Mutants of a 64-residue minibinder against Cas2

The target was the CRISPR-associated endoribonuclease Cas2 from a bacterium; the chain used may be one domain of it.

Target sequence: MDTEKFKMGWLIVAFDLPVGTRKQRKQATDFRNFLVDDGFQMIQFSVYARACVSFARQETHVERLKKNLPPEGNVRAIFVTRAQWERSYVIQGSPASEQEAEDLPEQIQLW

Starting binder: DPRFFDLNLSKEEWKELKRLMRRFIRSGSQDDLKDLLSFAHELSGGNPDRFVDLIETVIEAFEQ

Predicted structure:
């Protein structure tokens, strides 16, 4: 029952970081080292991925990612699971849909 | 869809992206995931916004 879900749950991080100064290059290197230390594997120079065996593990890694973002650049993350591809939202679906489903009364948006 | 227009994919590129996604879905293998993500990165030109848009777009194609 849960085997297919665990095999297909991948947290994918893609980024574009400035590297024009020594400080920027160090920050980019530190971020990549954080990803490796957090269990991500390099797919491409600026794309990293790790398997997540549960939603609780995915949330843990997203929280650590948020705390370790470099001060400059563009970092994007998406979570892809087989179980969520057909009808369920992916955790990485539209933030508006997720926000509306979780916390919107009929008339009021917090965001 | 303004996102599709901004992506500027050829018909051949779109077909290949879908093929790689289907292969990954069927196998669940890390090698197939690497092929998919590498191709999406190539199409993105290294732009993370474009990369995520490409992945989201192909996922949506399989949700139908």
């Amino acid at each position: 029952m849960d085997t297919e879900k665990f095999k297909m749950g991948w947290l994918i991080v893609a980024f574009d970081l400035p590297v024009g100064t020594r400080k920027q290059r160090k920050q980019a290197t530190d971020f990549r080292n954080f990803l490796v230390d957090d269990g991500f594997q390099m797919i491409q120079f600026s794309v990293y991925a790790r398997a997540c065996v549960s939603f609780a593990r995915q949330e843990t890694h997203v929280e650590r990612l948020k705390k370790n973002l470099p001060p400059e650049g563009n970092v994007r993350a998406i979570f892809v699971t087989r179980a969520q591809w057909e009808r369920s939202y992916v955790i990485q679906g539209s933030p508006a849909s997720e926000q509306e489903a979780e916390d919107l009364p009929e008339q009021i948006q917090l965001w | 869809d303004p996102r599709f227009f901004d992506l500027n994919l050829s018909k051949e590129e779109w077909k290949e992206l879908k093929r790689l996604m289907r292969r990954f879905i069927r196998s669940g293998s890390q090698d197939d995931l690497k092929d998919l993500l590498s191709f999406a990165h190539e199409l993105s030109g290294g732009n993370p916004d474009r990369f995520v848009d490409l992945i989201e777009t192909v996922i949506e194609a399989f949700e139908q």

Every structure and every outcome below was computed, not measured, so an experiment might well disagree.

The first mutant carried a single edit on the binder's second helix, tryptophan in place of Met21. The modelled interface improved, and this mutant became the running best. Met21 had packed against the target's Trp85. After the edit the binder settled in a somewhat shifted pose, and Trp21 lay against the target's Val80 instead. A broad aromatic side chain can cover more nonpolar surface than methionine, which may be part of the gain, though the shift in pose makes it hard to pin down.

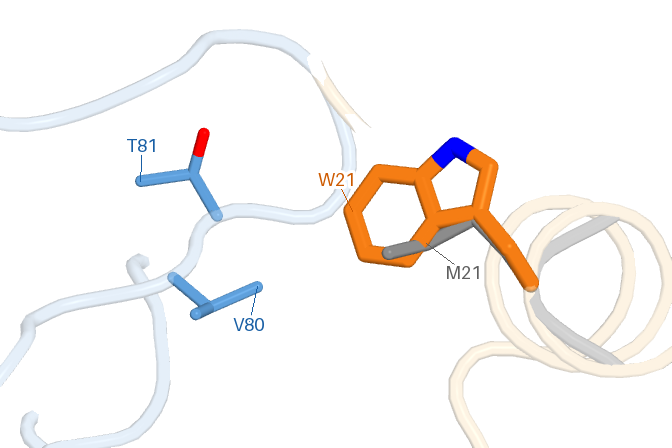
Close-up of tryptophan in place of Met21, with the old binder laid onto the new pose, the old side chain gray, the new one orange, and the target's Val80 and Thr81 blue. These views use one predicted model apiece and draw its polar contacts as dashes; some don't hold up in repeat predictions, and the text doesn't count them.

The next mutant paired glutamine in place of His41, on the third helix, with asparagine in place of Pro48, at the start of the fourth. The modelled interface deteriorated badly, and the running best stayed as it was. His41 had packed on the target's Gln44 and Val47 and hydrogen-bonded to its Ser46, while Pro48 had rested on a cluster of target residues: Ala14, Phe15, Asp16, Asn74 and Arg76. With both edits in place the model could not settle on a trustworthy placement for the binder, so there were no new contacts to read. Both edits put a polar amide where a ring had been, and poorer packing is a likely cause, but the two were not separated.

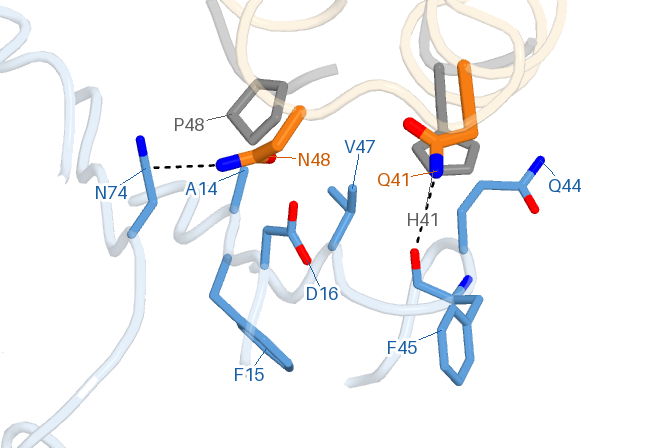
Close-up of asparagine in place of Pro48 and glutamine in place of His41, with the target's Ala14, Phe15, Asp16, Gln44, Phe45, Val47 and Asn74 drawn.

Tyrosine in place of Leu33, on the third helix, was tried alone. It made the modelled interface far worse, and it was not kept. Leu33 had packed on the target's Trp10. The mutant gave no reliable placement, so what became of that contact is unknown. Tyrosine is larger than leucine and carries a hydroxyl group, and the likeliest reading is that the space beside Trp10 did not accommodate the extra bulk.

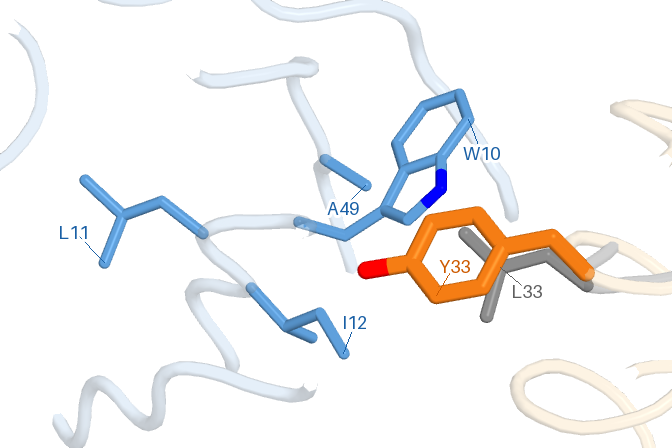
Close-up of tyrosine in place of Leu33, the variant laid onto the earlier design's pose, with the target's Trp10, Leu11, Ile12 and Ala49 drawn.

Another mutant combined glutamine in place of Phe4, on the first helix, with serine in place of Gln30, at the start of the third. The modelled interface came out essentially unchanged, and the running best was retained. Phe4 had no steady contact with the target, and neither did its replacement. Gln30 had packed on the target's Trp10 and hydrogen-bonded to its Gln41; Ser30 kept the packing and lost the hydrogen bond, while the pose moved a little. The bond to Gln41 therefore seemed to add little in the prediction, unless the other edit masked its loss.

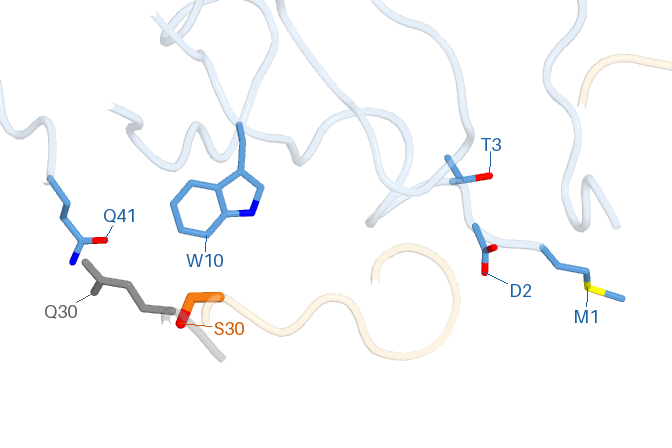
Close-up of serine in place of Gln30, with the target's Met1, Asp2, Thr3, Trp10 and Gln41 drawn.

On the fourth helix, tryptophan in place of Val52 was tested by itself. The modelled interface deteriorated severely, and the edit was dropped. Val52 had packed against the target's Arg76. With tryptophan there, the model no longer found a placement it could support. Valine is compact and tryptophan is the largest side chain available, so crowding is the simplest inference.

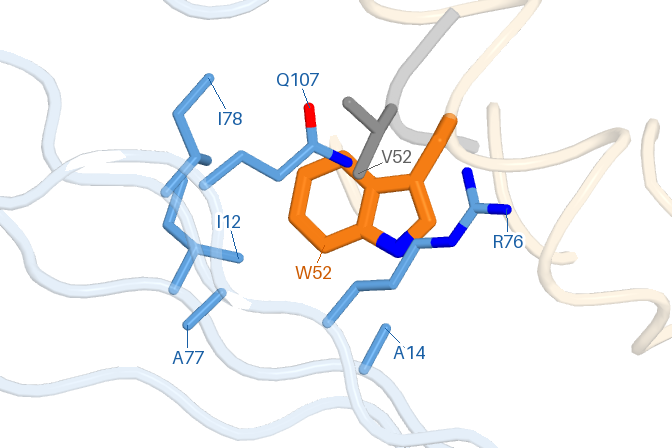
Close-up of tryptophan in place of Val52, with the target's Ile12, Ala14, Arg76, Ala77, Ile78 and Gln107 drawn.

The following mutant had tyrosine in place of Phe24, on the second helix, and glutamic acid in place of His41. The modelled interface was worse than that of the running best, which stood. Phe24 had packed on the target's Trp10; in a shifted pose, Tyr24 packed on the target's Arg82 instead. Glu41 still lay against the target's Gln44 and Val47, but the hydrogen bond to Ser46 was gone. Placing a charge against nonpolar Val47 may have been costly, although the move of residue 24 away from Trp10 could equally have contributed.

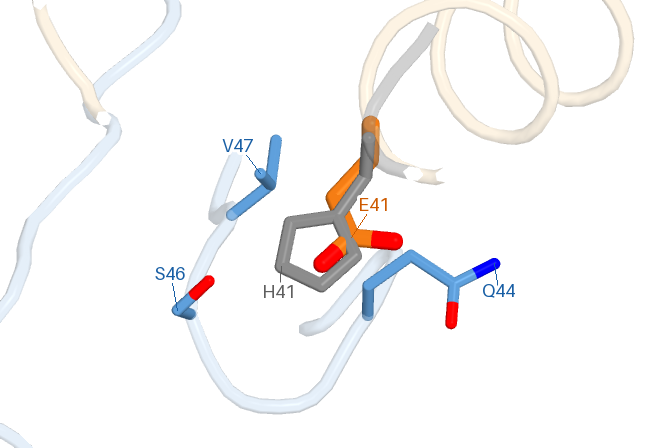
Close-up of glutamic acid in place of His41, with the target's Gln44, Ser46 and Val47 drawn.

Next came lysine in place of Gly46, in the loop before the fourth helix, together with methionine in place of Pro48. The modelled interface deteriorated, and neither edit was carried forward. Gly46 had made only faint contact with the target's Phe15 and Asp16, and Lys46 made no steady contact at all. Met48 packed on the same five target residues as Pro48 had. The pose shifted, however, and the binder's neighbouring Asp49 lost its hydrogen bond to the target's Asn74. Methionine is far more flexible than proline, so it may have held this end of the helix less firmly, but the lysine edit cannot be excluded.

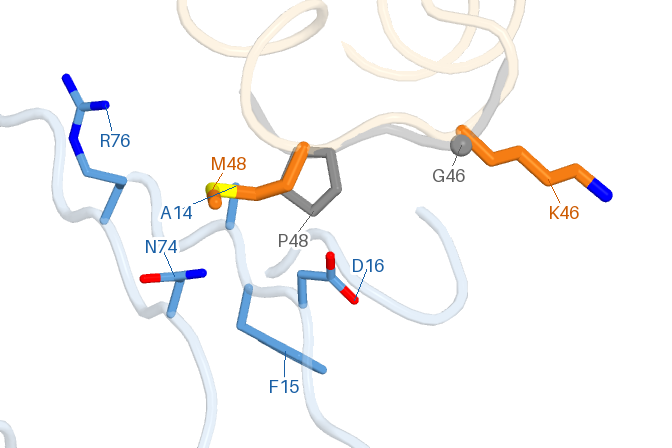
Close-up of methionine in place of Pro48 and lysine in place of Gly46, the old binder laid onto the new pose, with the target's Ala14, Phe15, Asp16, Asn74 and Arg76 drawn.

A mutant with two aromatic edits followed: tryptophan in place of Leu33 and tyrosine in place of Pro48. In the model the interface fell far below the running best, which was left unchanged. Leu33 had touched the target's Trp10, and Pro48 the patch from Ala14 to Asp16 along with Asn74 and Arg76. No dependable placement came back. Both edits swapped a compact side chain for a much bulkier one, and too much bulk would fit the result, but the pair does not show which position suffered more.

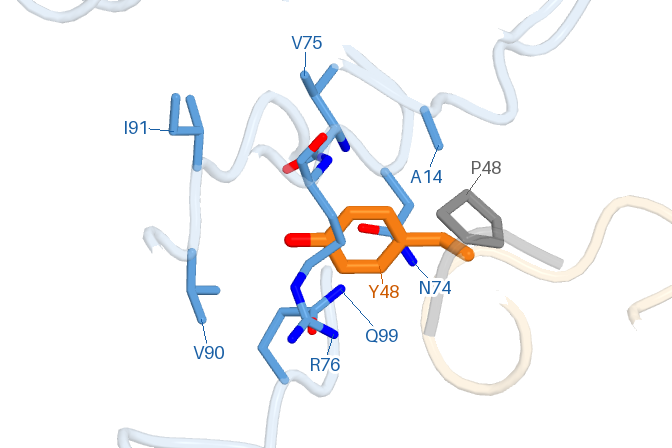
Close-up of tyrosine in place of Pro48, the variant laid onto the earlier design's pose, with the target's Ala14, Asn74, Val75, Arg76, Val90, Ile91 and Gln99 drawn.

Glutamic acid in place of Ser27, near the end of the second helix, was then combined with aspartic acid in place of Ile55, on the fourth. The result was a much poorer modelled interface, and the running best stood. Ser27 had only grazed the target's Arg82, whereas Ile55 had packed on the target's Ile78. The model lost confidence in where the binder sat. A charged aspartic acid is poorly suited to a place beside isoleucine, which makes that edit the likelier culprit, though the two were not tested apart.

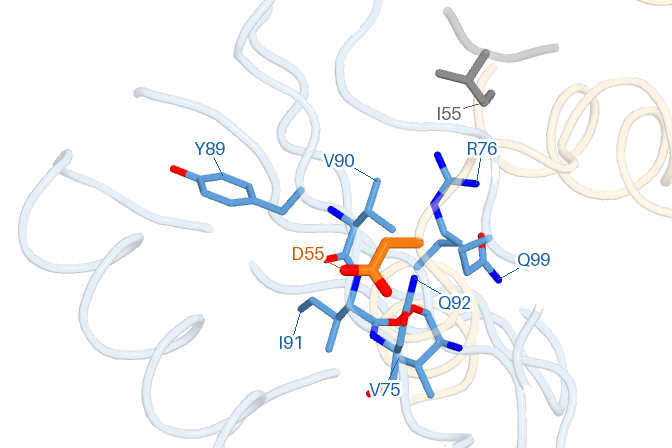
Close-up of aspartic acid in place of Ile55, the variant laid onto the earlier design's pose, with the target's Val75, Arg76, Tyr89, Val90, Ile91, Gln92 and Gln99 drawn.

Leucine in place of Asp49, one residue into the fourth helix from Pro48, was a lone edit. The modelled interface deteriorated, and the aspartic acid was kept. Asp49 had formed a salt bridge with the target's Arg76 and a hydrogen bond to its Asn74. Leu49 only brushed Arg76, and the pose shifted. Leucine has neither the charge to pair with arginine nor a polar group to offer asparagine, and that loss plausibly accounts for the result.

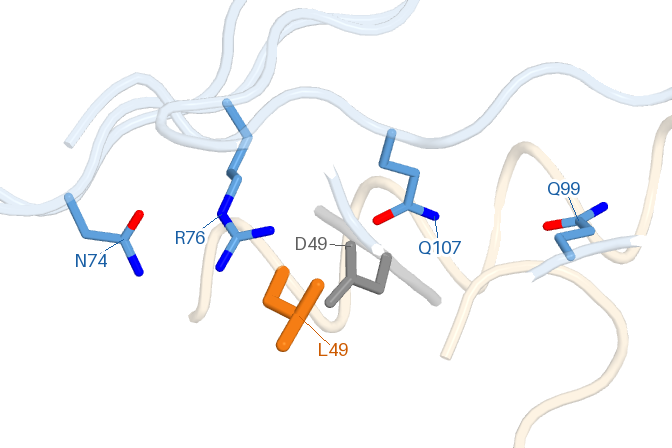
Close-up of leucine in place of Asp49, with the target's Asn74, Arg76, Gln99 and Gln107 drawn.

Two edits near the end of the fourth helix came next: glutamic acid in place of Ile59 and phenylalanine in place of Glu63. The modelled interface deteriorated sharply, and both were left behind. In the running best, Ile59 touched the target's Val80 only lightly and Glu63 had no steady partner. The mutant had no reliable placement. A charge next to nonpolar Val80 is a reasonable suspect, but contacts this slight do not by themselves explain so large a drop.

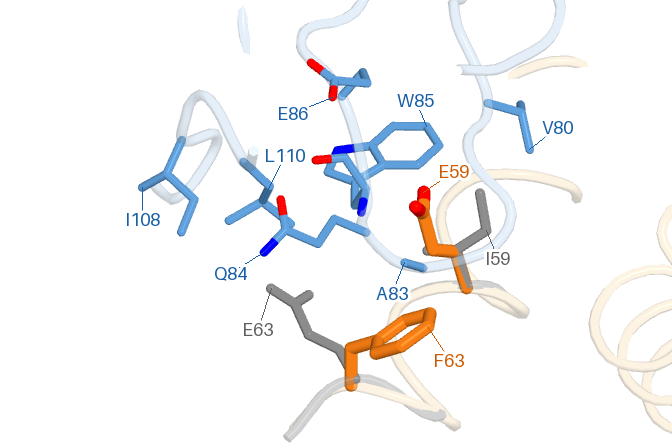
Close-up of phenylalanine in place of Glu63 and glutamic acid in place of Ile59, the variant laid onto the earlier design's pose, with the target's Val80, Ala83, Gln84, Trp85, Glu86, Ile108 and Leu110 drawn.

A triple mutant had leucine in place of Phe4, tyrosine in place of Ser38, on the third helix, and glutamic acid in place of Pro48. The modelled interface was far worse, and the running best did not change. Phe4 had no steady contact to lose. Ser38 had packed on the target's Gln44 and hydrogen-bonded to it, and Pro48 had covered its usual patch around Ala14 and Arg76. Again the binder could not be placed with confidence. Swapping a small serine for a bulky tyrosine, or a nonpolar proline for a charged residue near the target's Asp16, could each have done harm; the mutant does not say which.

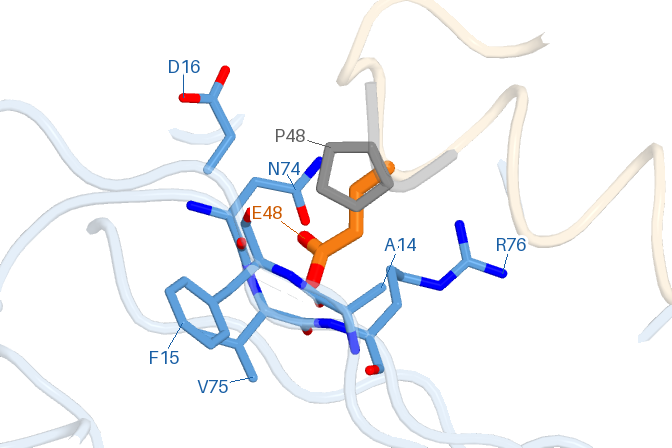
Close-up of glutamic acid in place of Pro48, the variant laid onto the earlier design's pose, with the target's Ala14, Phe15, Asp16, Asn74, Val75 and Arg76 drawn.

Glutamine in place of Glu63 was tried on its own. The modelled interface neither improved nor deteriorated noticeably, and the running best was kept. Glu63 had no steady contact, while Gln63, in a shifted pose, packed on the target's Arg87 and Ile91, and the binder's Phe62 gained a contact with the target's Ser88. These additions brought no predicted benefit, which suggests that contacts at this end of the helix count for little.

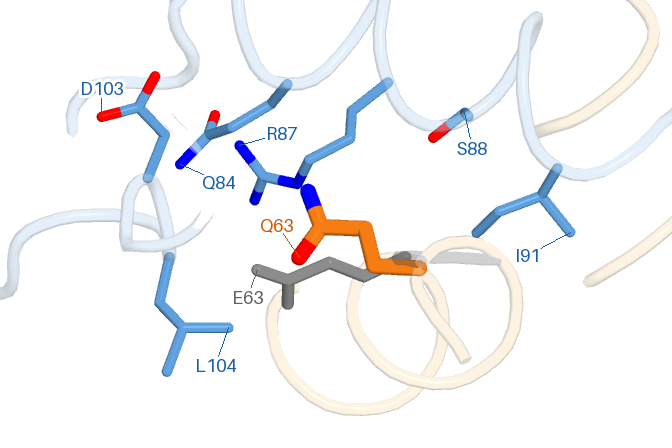
Close-up of glutamine in place of Glu63, the old binder laid onto the new pose, with the target's Gln84, Arg87, Ser88, Ile91, Asp103 and Leu104 drawn.

Glutamine in place of Ile25, on the second helix, was paired with alanine in place of Gln30. The modelled interface improved, and both edits were carried into a new running best. The backbone of Ile25 had hydrogen-bonded to the target's Arg82; in the shifted pose that bond was gone, and Gln25 packed on the target's Trp85. Ala30 kept the packing on the target's Trp10 but gave up the hydrogen bond to Gln41. A small nonpolar residue is at ease against tryptophan, which may have helped, but the pair shares the credit.

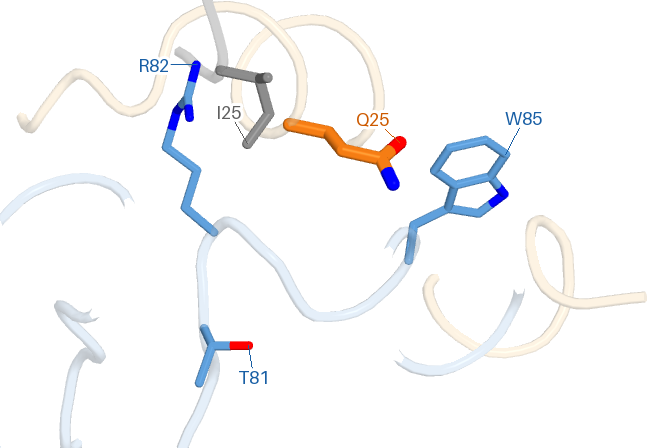
Close-up of glutamine in place of Ile25, with the target's Thr81, Arg82 and Trp85 drawn.

On this new background, tryptophan in place of Ser27 was combined with phenylalanine in place of Lys34, on the third helix. The modelled interface became far worse, and neither edit was adopted. Phe34 packed on the target's Ile43 just as Lys34 had, and Trp27 merely skimmed the target's Arg82. Elsewhere, Gln25 exchanged its packing on Trp85 for a backbone hydrogen bond to Arg82, Glu56 gained a hydrogen bond to the target's Ser88, and Ile59 reached Trp85. These contacts do not explain the size of the loss.

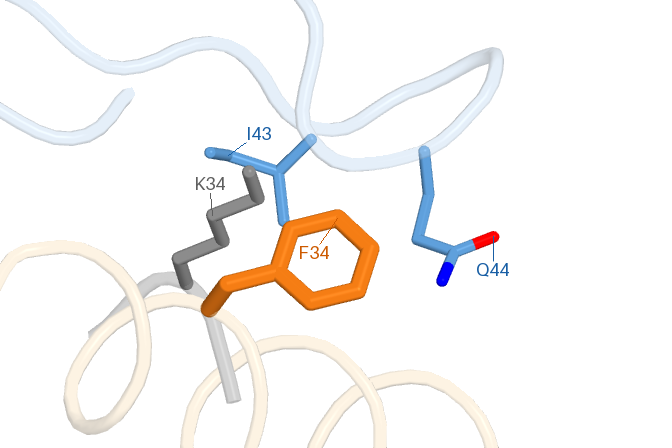
Close-up of phenylalanine in place of Lys34, with the target's Ile43 and Gln44 drawn.

Another triple mutant brought asparagine in place of Pro2, in the leading loop, tryptophan in place of His41, and valine in place of Glu56, on the fourth helix. The modelled interface improved, and all three edits were carried forward. Residue 2 had no steady contact before or after. Trp41 packed on the target's Ala14, Gln44, Ser46 and Val47, a wider footprint than that of His41, though without the hydrogen bond to Ser46. Val56 gave up Glu56's packing on the target's Ile78, Pro105 and Gln107, and the binder's Ser38 lost its hydrogen bond to Gln44. The broader aromatic packing at position 41 is the most visible gain, but the three edits were not tested separately.

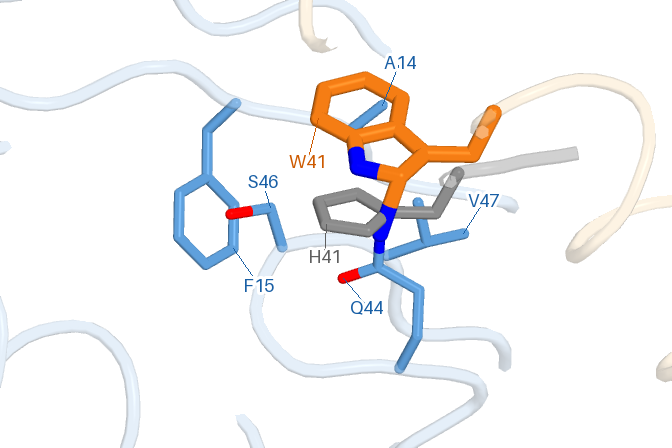
Close-up of tryptophan in place of His41, with the target's Ala14, Phe15, Gln44, Ser46 and Val47 drawn.

Serine in place of Pro48 was then joined with isoleucine in place of Glu60, on the fourth helix. The modelled interface deteriorated greatly, and the running best stayed in place. Ser48 still packed on the target's Ala14, Phe15 and Arg76, and it hydrogen-bonded to Asp16 through both its backbone and its side chain, but it no longer packed on Asn74. Residue 60 had no steady contact either way. The new hydrogen bonds evidently did not make up for the loss of proline, whose rigid ring may help hold the start of the helix, though the edit at position 60 leaves some doubt.

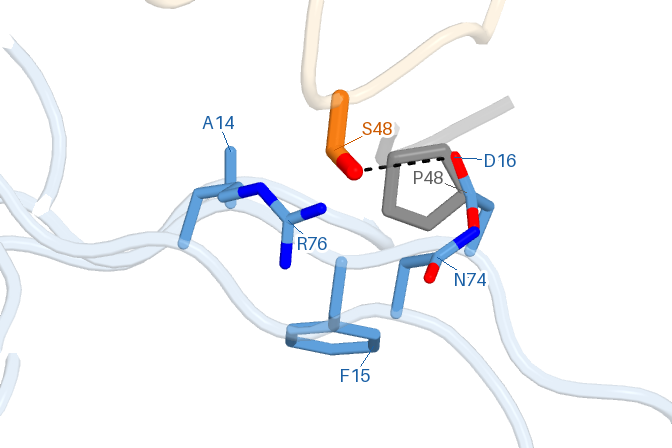
Close-up of serine in place of Pro48, with the target's Ala14, Phe15, Asp16, Asn74 and Arg76 drawn.

That left the mutant with Asn2, Trp41 and Val56 as the overall best. It also carried Trp21, Gln25 and Ala30 from earlier steps, and its modelled interface was far better than that of the starting binder.

Final binder: DNRFFDLNLSKEEWKELKRLWRRFQRSGSADDLKDLLSFAWELSGGNPDRFVDLIVTVIEAFEQ

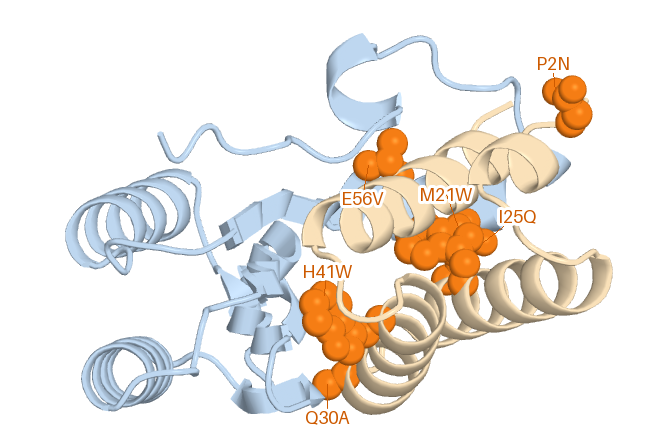
The whole final complex, with the target in pale blue, the binder in pale orange, and the side chains that differ from the start shown as orange spheres.

Taken together, the predictions favor a binder that lays its third and fourth helices over the nonpolar surface of this target and anchors one edge with a charge. Position 33 wants a compact nonpolar residue against the target's Trp10: leucine stayed, tyrosine alone failed badly, and tryptophan failed in company. Alanine at position 30 suits the same tryptophan, and the hydrogen bond to Gln41 appears dispensable. Leu37 and Phe51, never varied, cover Ile12 and Val47, and Phe51 also reaches Ala14. Position 41 seems to favor a broad aromatic side chain over glutamine or glutamic acid, though each was tried only alongside other edits.

At the start of the fourth helix, proline is favored at position 48. Asparagine, methionine, tyrosine, glutamic acid and serine all accompanied losses, even where most contacts survived, but never as lone edits. Beside it, position 49 needs an acid for the target's Arg76 and Asn74, and position 52 needs something small, such as valine. Tryptophan at position 21 was the one single edit that improved the prediction. Along the rest of the fourth helix, it looks wise to avoid acids at positions 55 and 59, which face Ile78 and Val80, though both were tested only in pairs. Position 63 tolerates glutamine but gains nothing from it. The broader lesson is that added contacts or hydrogen bonds did not reliably bring a better prediction; fit at the central positions mattered more.